# Editing an antibody against a bacterial YdhG-like protein

The starting design was an antibody Fv that sat across a loop and a neighboring helix of a bacterial YdhG-like domain-containing protein. Structures and outcomes alike were computed, not measured, with each effect judged by comparing predicted interfaces.

Target: MTNRNPDVDAWFATYENPQKDLVQAVRNVMLAADSRLGEVIKWKAPTFVYKGNVASFFPRATRHVTLMFHTGASLPDPQGIFSGEGETGRSVQIADRADLDAKSEALQGLVRAWIAARDGSN

Starting design: VH: QVQLQESGPGLVKPSQTLSLTCSFSGFSLSRPGIAVGWIRQPSGKGLEWLAHINHDGSKYYNPSLKSRLTISKDTSKNQVSLKITSVTAADTAVYFCAHIFSGTGVIAYWGQGTLVTVSS VL: DIQMTQSTSSLSASVGDRVTITCRASQSIRARLNWYQQKPGKAVKLLIYYYVVPNSGVPSRFSGSGSGTDYTLTISSLQQEDFATYFCQQGYSKPLTFGQGTKLEIK

A model of the two together, with the target as the first chain:
Amino acid sequence: MTNRNPDVDAWFATYENPQKDLVQAVRNVMLAADSRLGEVIKWKAPTFVYKGNVASFFPRATRHVTLMFHTGASLPDPQGIFSGEGETGRSVQIADRADLDAKSEALQGLVRAWIAARDGSN
Amino acid sequence: QVQLQESGPGLVKPSQTLSLTCSFSGFSLSRPGIAVGWIRQPSGKGLEWLAHINHDGSKYYNPSLKSRLTISKDTSKNQVSLKITSVTAADTAVYFCAHIFSGTGVIAYWGQGTLVTVSS
Amino acid sequence: DIQMTQSTSSLSASVGDRVTITCRASQSIRARLNWYQQKPGKAVKLLIYYYVVPNSGVPSRFSGSGSGTDYTLTISSLQQEDFATYFCQQGYSKPLTFGQGTKLEIK
């Protein structure tokens, strides 16, 4: 059973960016982490959700795929894939398919930690 | 690649102050959510968290030892130091430096440890 | 302080066995349960964090489960390199506290 949302498919149908195929690949890695992860359009961008907003694409980036984890500072990142020094937000940048392959396990770990924290709260 | 290396005296006499230094690389302690701290293990025993210091300088100590512990950092040198005053034989242990995600309590990377023996 | 209890201090098992190691918290820790592996002469390794999330590079035979105060680390088919001491740790509140450890030995 897929956790895909047709509204996000429609958004991709009109999305023009040199990195479009890589953005789709990152989307697929994220959704594969757990079937409970959903997706919606928020802030004019694909946004992953599970009992809150997990991450959104930054769709205007053309040299890297950028995911913004809105409260990423609250997630453990033992593989060290986050960038950014804000109080709450973190980002992940993915340069190409090889970089995605290197970061896929870590990306899925972030999703699973988010879900575990939301489901494990007593 | 994250690396942490402990240095310490090896041998300390009772009642003296034990000083430990952790030198680390592969991450910055200036980044929010990052902490560096100390865990110890007496021979054949369990693990005991001692203290950690966050990016913003906030310090956290194990209450059972708090009056004897001082943690500090030098961000420009990528170093964190721990002092333990008035040591006894009970302070004999392997001391580990560790990278901790402070908001989550996850201890992501550990040094190899350094043995400290308290003996007259 | 939150006490973490690993009721079994040592386990004997053979290569290929399924092994479970249990850990109990004295109060709810809101899924902030981490598992570590310690071998002599090696750095301590984070295996599982937030009770179910494997760290990068951890073999798929390691898994975590649990709820509330009761947590389990499972090794589905024990390998020679898995003989080590395993610690649980809660990251919910300070002081951070560890279980006493479970030493996994060759039968």

Numbering runs sequentially along each chain, and binder residues are marked VH or VL. VH Phe101 lay against the target's Pro76, Asp77 and Pro78, with VH Thr104, Val106 and Tyr109 and VL Tyr49 gathered around the same prolines. VH Arg31 and Pro32 reached target Phe82, Glu85 and Arg90, while VL Tyr50 and Val53 rested on the helix.

## VH K59T

VH K59T was predicted to have a neutral influence on binding. Neither lysine nor threonine at this CDR-H2 position touched the target consistently, and the starting design remained the current lead.

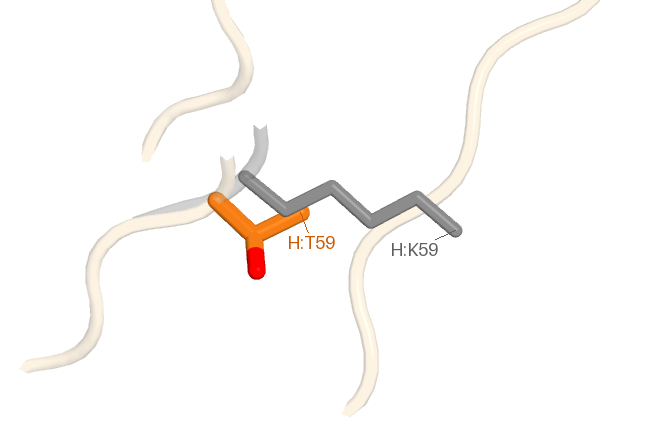
VH K59T, with the old side chain gray and the new one orange; target residues, otherwise blue, are too distant to appear. Throughout, dashed lines are the polar contacts of just the one model drawn; the description keeps to bonds found in a majority of the models.

## VL S28T

Taken alone, VL S28T was expected to bind about as tightly as the current lead. Both small hydroxyl side chains merely grazed target Asn122 from CDR-L1, and the edit was dropped.

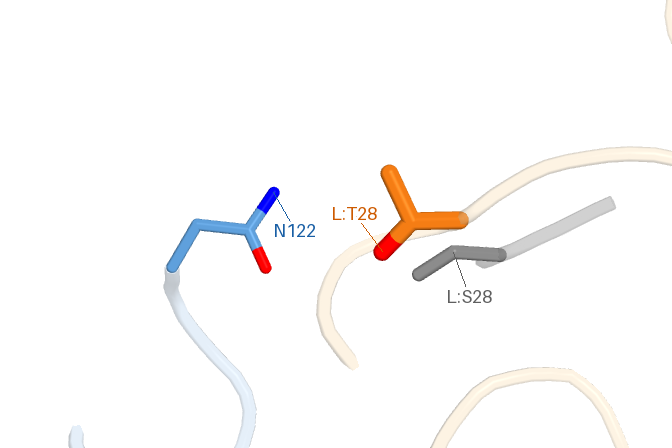
VL S28T beside target Asn122.

## VH R31Y

The VH R31Y variant was predicted to bind far more weakly than the current lead. In CDR-H1, the arginine had leaned on target Phe82 and hydrogen-bonded to its backbone, despite the like charge of target Arg90 nearby. With tyrosine, the complex could not be placed reliably, suggesting that a rigid ring could not replace that long, flexible donor.

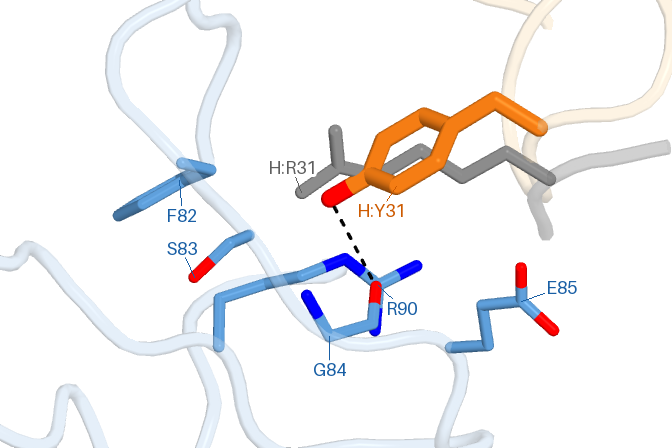
VH R31Y with target Phe82, Glu85 and Arg90.

## VH G103H and VL Y51S/P54L

For VH G103H with VL Y51S/P54L, the computed change in binding was an increase. VH His103 brushed target Ala73 and Ser74, where glycine had made no lasting contact. VL position 51 lost a faint touch on target Ala116, and VL position 54 stayed clear of the interface.

Elsewhere, VL Tyr50 picked up target Ala116, while VH Thr104 let go of target Leu75 and VL Ser28's neighbor Arg30 left target Ser121. No single edit could take the credit, and all three entered the current lead.

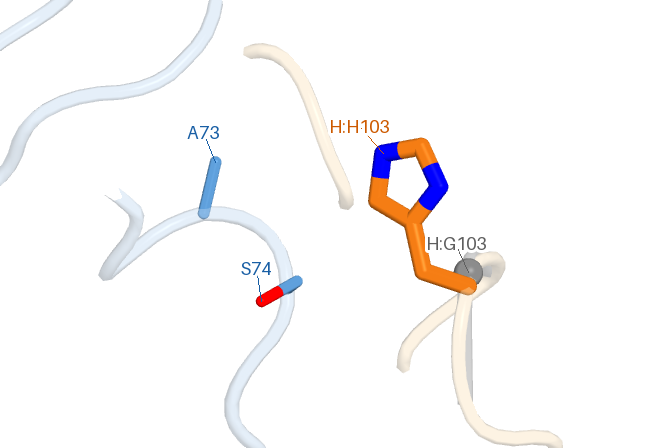
VH G103H with target Ala73 and Ser74.

## VH F101Y

With VH F101Y, the complex was predicted to form far less readily. Tyrosine kept this CDR-H3 position's packing against target Pro76, Asp77 and Pro78, and added a hydrogen bond to the Asp77 backbone. The contacts did not explain the loss, though burying a hydroxyl can cost more than its bond repays.

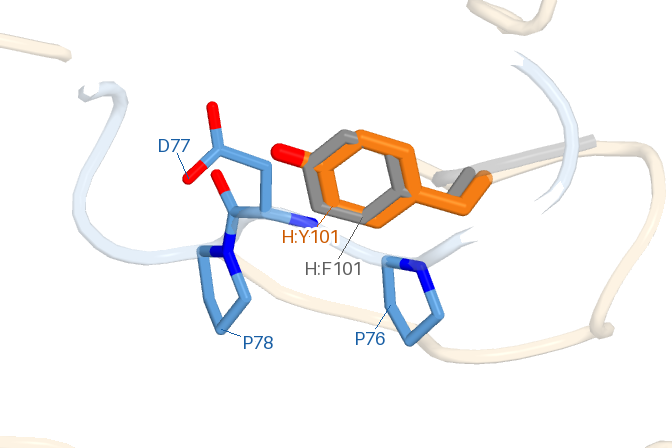
VH F101Y with target Pro76, Asp77 and Pro78.

## VH F101R

VH F101R strongly disfavored predicted binding. Phenylalanine had covered target Pro76 through Pro78, whereas arginine gave no dependable docked structure. Together with the tyrosine result, this suggested that the patch preferred a wholly nonpolar ring.

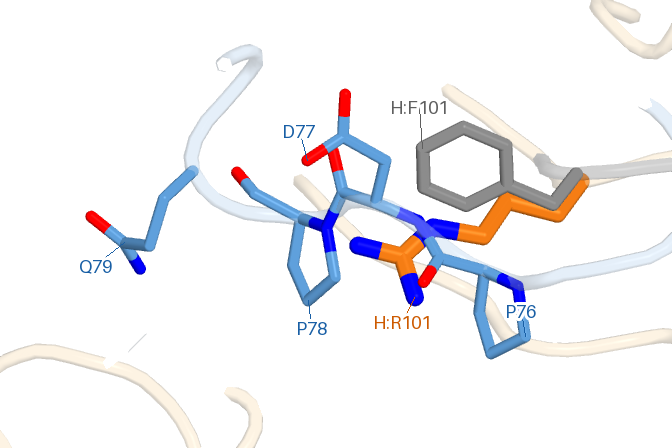
VH F101R, overlaid on the earlier design's pose, with target Pro76 through Gln79.

## VH P32H/H55R and VL Y49N

Taken together, VH P32H/H55R and VL Y49N were expected to make binding far less tight. VH Pro32 had contacted target Glu85 and Arg90, VH His55 had skimmed target Glu87, and VL Tyr49 had covered target Pro76 and Pro78. The variant's placement was uncertain. Losing proline's rigidity or tyrosine's flat surface could have hurt, but the effects could not be separated.

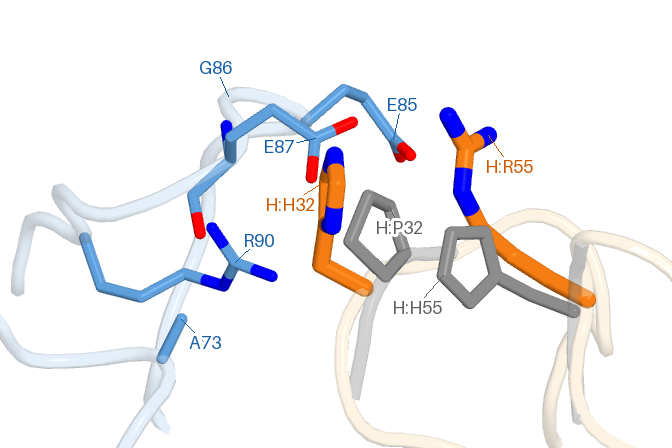
VH P32H/H55R, overlaid on the earlier design's pose, with target Glu85, Glu87 and Arg90.

## VH H103F

The VH H103F variant was modelled as binding about as strongly as the current lead. Phenylalanine settled against target Ala73, which histidine had only brushed. VL Arg30 regained target Ser121, but VH Arg31 lost its packing on target Phe82. These shifts may have cancelled out, and histidine stayed.

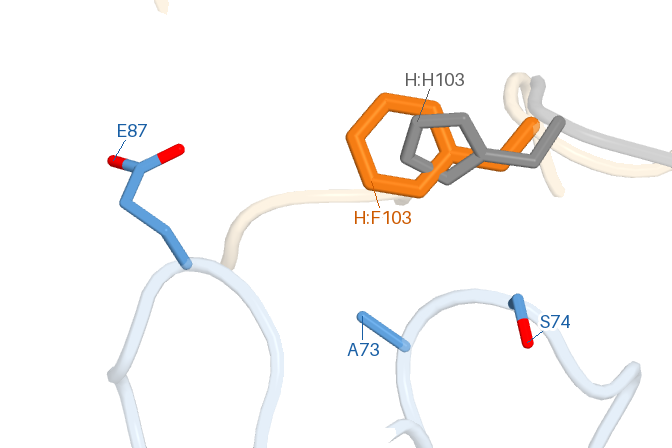
VH H103F with target Ala73, Ser74 and Glu87.

## VH H103L and VL N55F/S56H

For VH H103L with VL N55F/S56H, predicted binding decreased. VH Leu103 rested on target Ala73, and VL Phe55 traded asparagine's hydrogen bond to target Gln79 for contact with Pro78. VL His56 kept target Gln79 and added a hydrogen bond to Glu105.

Across the interface, however, VH Arg31 stopped packing against target Phe82, and VH Pro32 lost its backbone bond to target Arg90. The losses may have outweighed the new contacts.

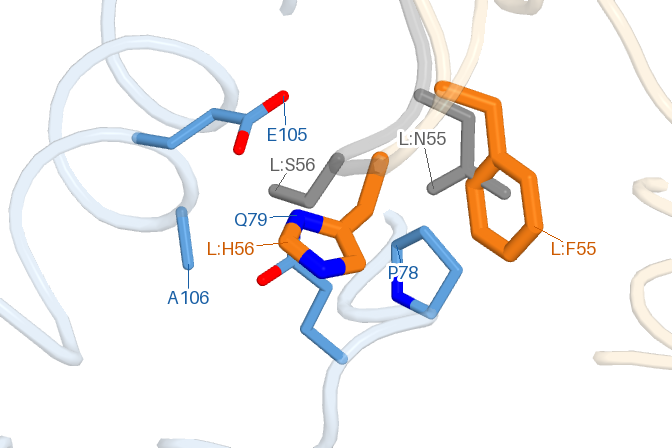
VL N55F/S56H with target Pro78, Gln79 and Glu105.

## VH P32D/F101R/T104Y

With VH P32D/F101R/T104Y, the complex was expected to form far less readily. The original residues had touched target Glu85, Arg90 and the proline patch, and no trustworthy pose emerged without them. F101R had been damaging alone and may have sufficed here.

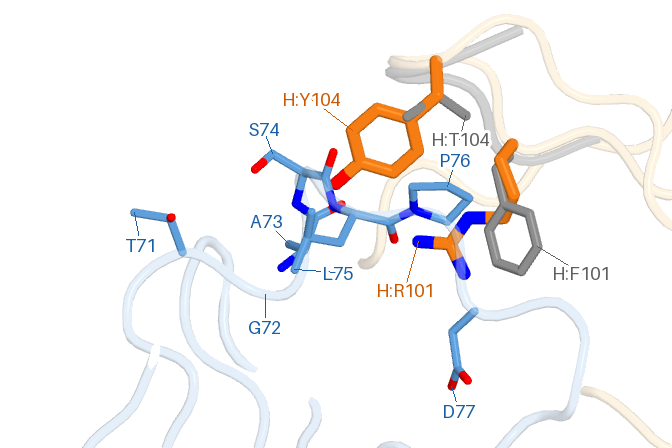
VH F101R/T104Y, overlaid on the earlier design's pose, with target Thr71 through Asp77.

## VL Y49W

VL Y49W was computed to disfavor binding heavily. At this framework position, tryptophan retained tyrosine's contacts with target Pro76 and Pro78 and also reached Ala113. But VL Tyr50 lost target Ala116, VL Asn55 its bond to target Gln79, and VH Arg31 its packing on target Phe82. The larger ring may have nudged the partners out of register.

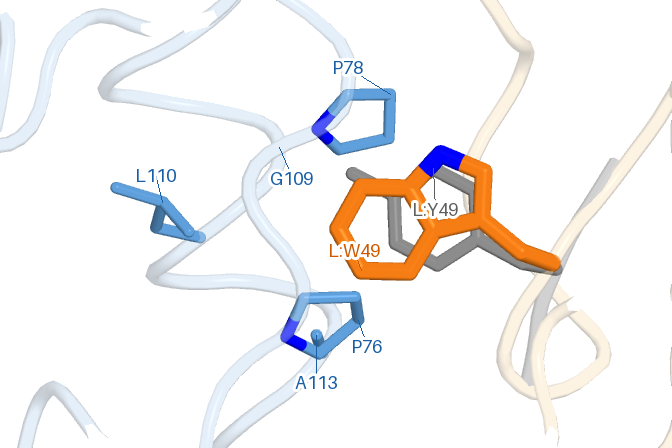
VL Y49W with target Pro76, Pro78 and Ala113.

## VL N55F

Taken alone, VL N55F was predicted to bind far less tightly than the current lead. The CDR-L2 asparagine had hydrogen-bonded to target Gln79, and with phenylalanine the binding mode became uncertain. Both variants carrying this edit fared worse, hinting that a bulky ring did not suit this spot.

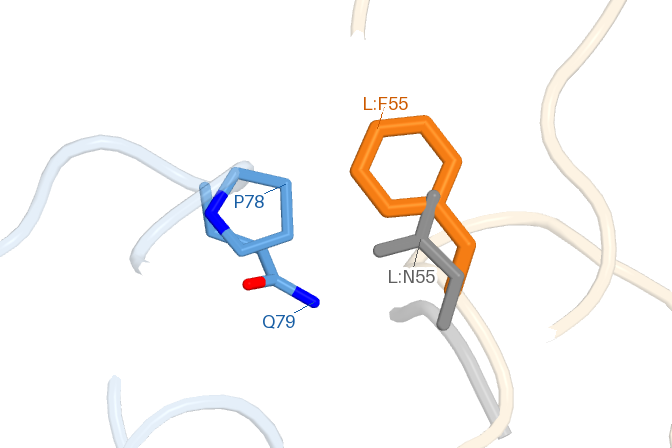
VL N55F with target Pro78 and Gln79.

## VH S30K/A108V and VL S56T

For VH S30K/A108V with VL S56T, computed binding was essentially unchanged. VH Lys30 lost serine's slight touch on target Glu85, and VH Val108 met target Pro78 as alanine had. VL Thr56 added a hydrogen bond to target Gln79 and reached Glu105. The extra contacts brought no net gain, and the edits were not kept.

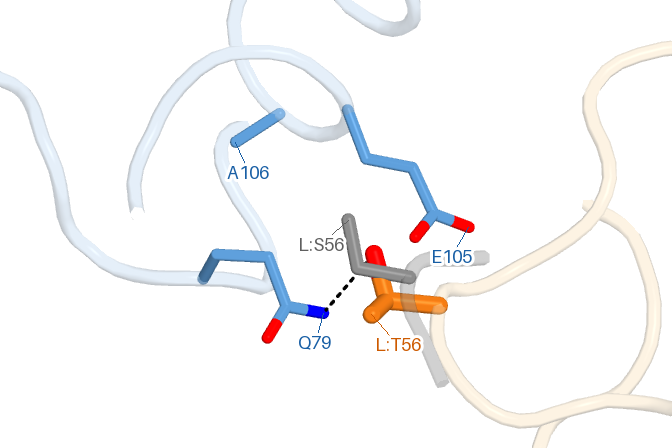
VL S56T with target Gln79, Glu105 and Ala106.

## VL P95L

With VL P95L, the complex was predicted to form more readily. Neither residue at this CDR-L3 position held a contact with the target, and VH Pro32 lost its packing on target Glu85, so the contacts offered no explanation. An indirect effect on loop shape was possible. The edit joined the current lead.

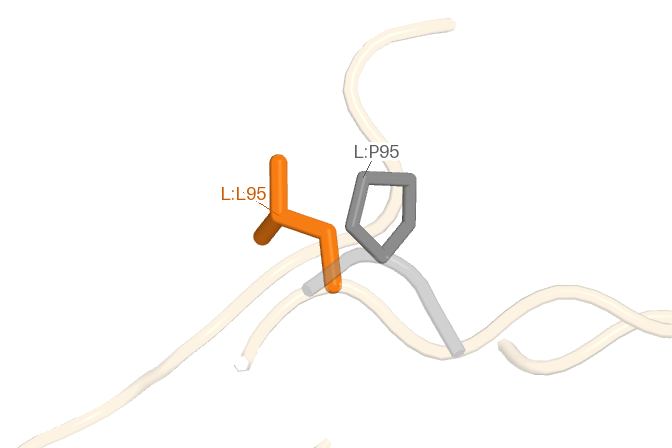
VL P95L, with no target residue near enough to draw.

## VL Y50V

VL Y50V strongly favored predicted binding. In CDR-L2, tyrosine had lain against target Ala113, Ala116 and Ala117, and valine kept the latter two. Meanwhile, VH Arg31 gained a salt bridge with target Glu85. A compact hydrophobic side chain may have fitted the alanine-rich helix better, letting the whole Fv resettle. This variant became the current lead.

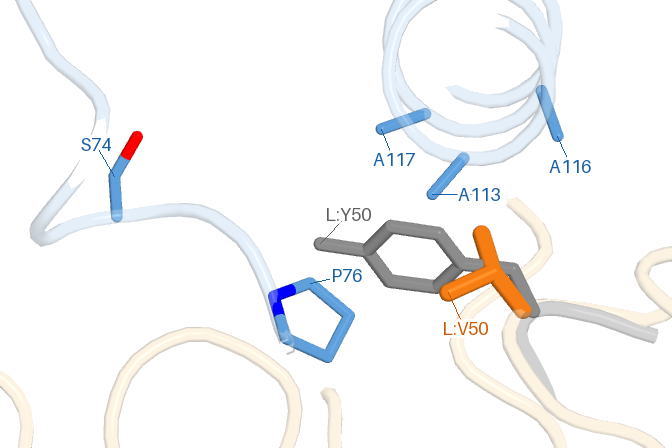
VL Y50V with target Ala113, Ala116 and Ala117.

## The final design

The best design carried VH G103H and VL Y50V/Y51S/P54L/P95L. It had a confidently modelled interface and was predicted to bind far better than the start.

Final design: VH: QVQLQESGPGLVKPSQTLSLTCSFSGFSLSRPGIAVGWIRQPSGKGLEWLAHINHDGSKYYNPSLKSRLTISKDTSKNQVSLKITSVTAADTAVYFCAHIFSHTGVIAYWGQGTLVTVSS VL: DIQMTQSTSSLSASVGDRVTITCRASQSIRARLNWYQQKPGKAVKLLIYVSVVLNSGVPSRFSGSGSGTDYTLTISSLQQEDFATYFCQQGYSKLLTFGQGTKLEIK

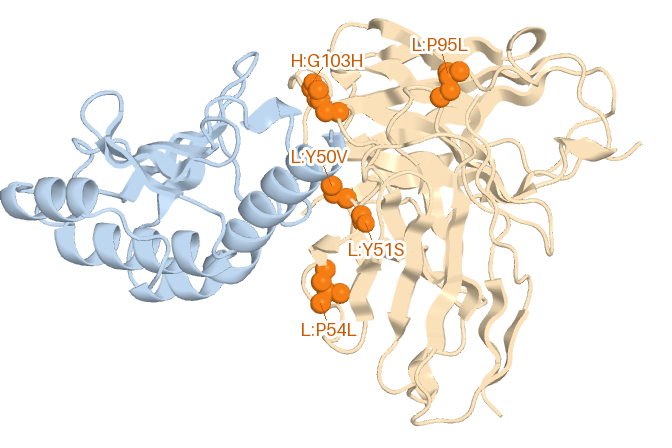
The final complex, with the target pale blue, the binder pale orange and side chains changed from the start as orange spheres.

## What this target wants

The predictions favored covering target Pro76 and Pro78 with well-matched aromatics, VH Phe101 and VL Tyr49. On one flank, they favored VH Arg31, whose long charged side chain reached target Glu85 and the loop backbone. On the other, they favored small, hydrophobic VL Val50 against the helix. VL Leu95 helped without direct contact, and VH position 103 accepted histidine or phenylalanine.

They argued against a hydroxyl or charge at VH 101, tyrosine at VH 31, a larger ring at VL 49, and phenylalanine in place of polar VL Asn55. Added contacts alone were a poor guide to predicted binding, because a local gain often came with losses elsewhere.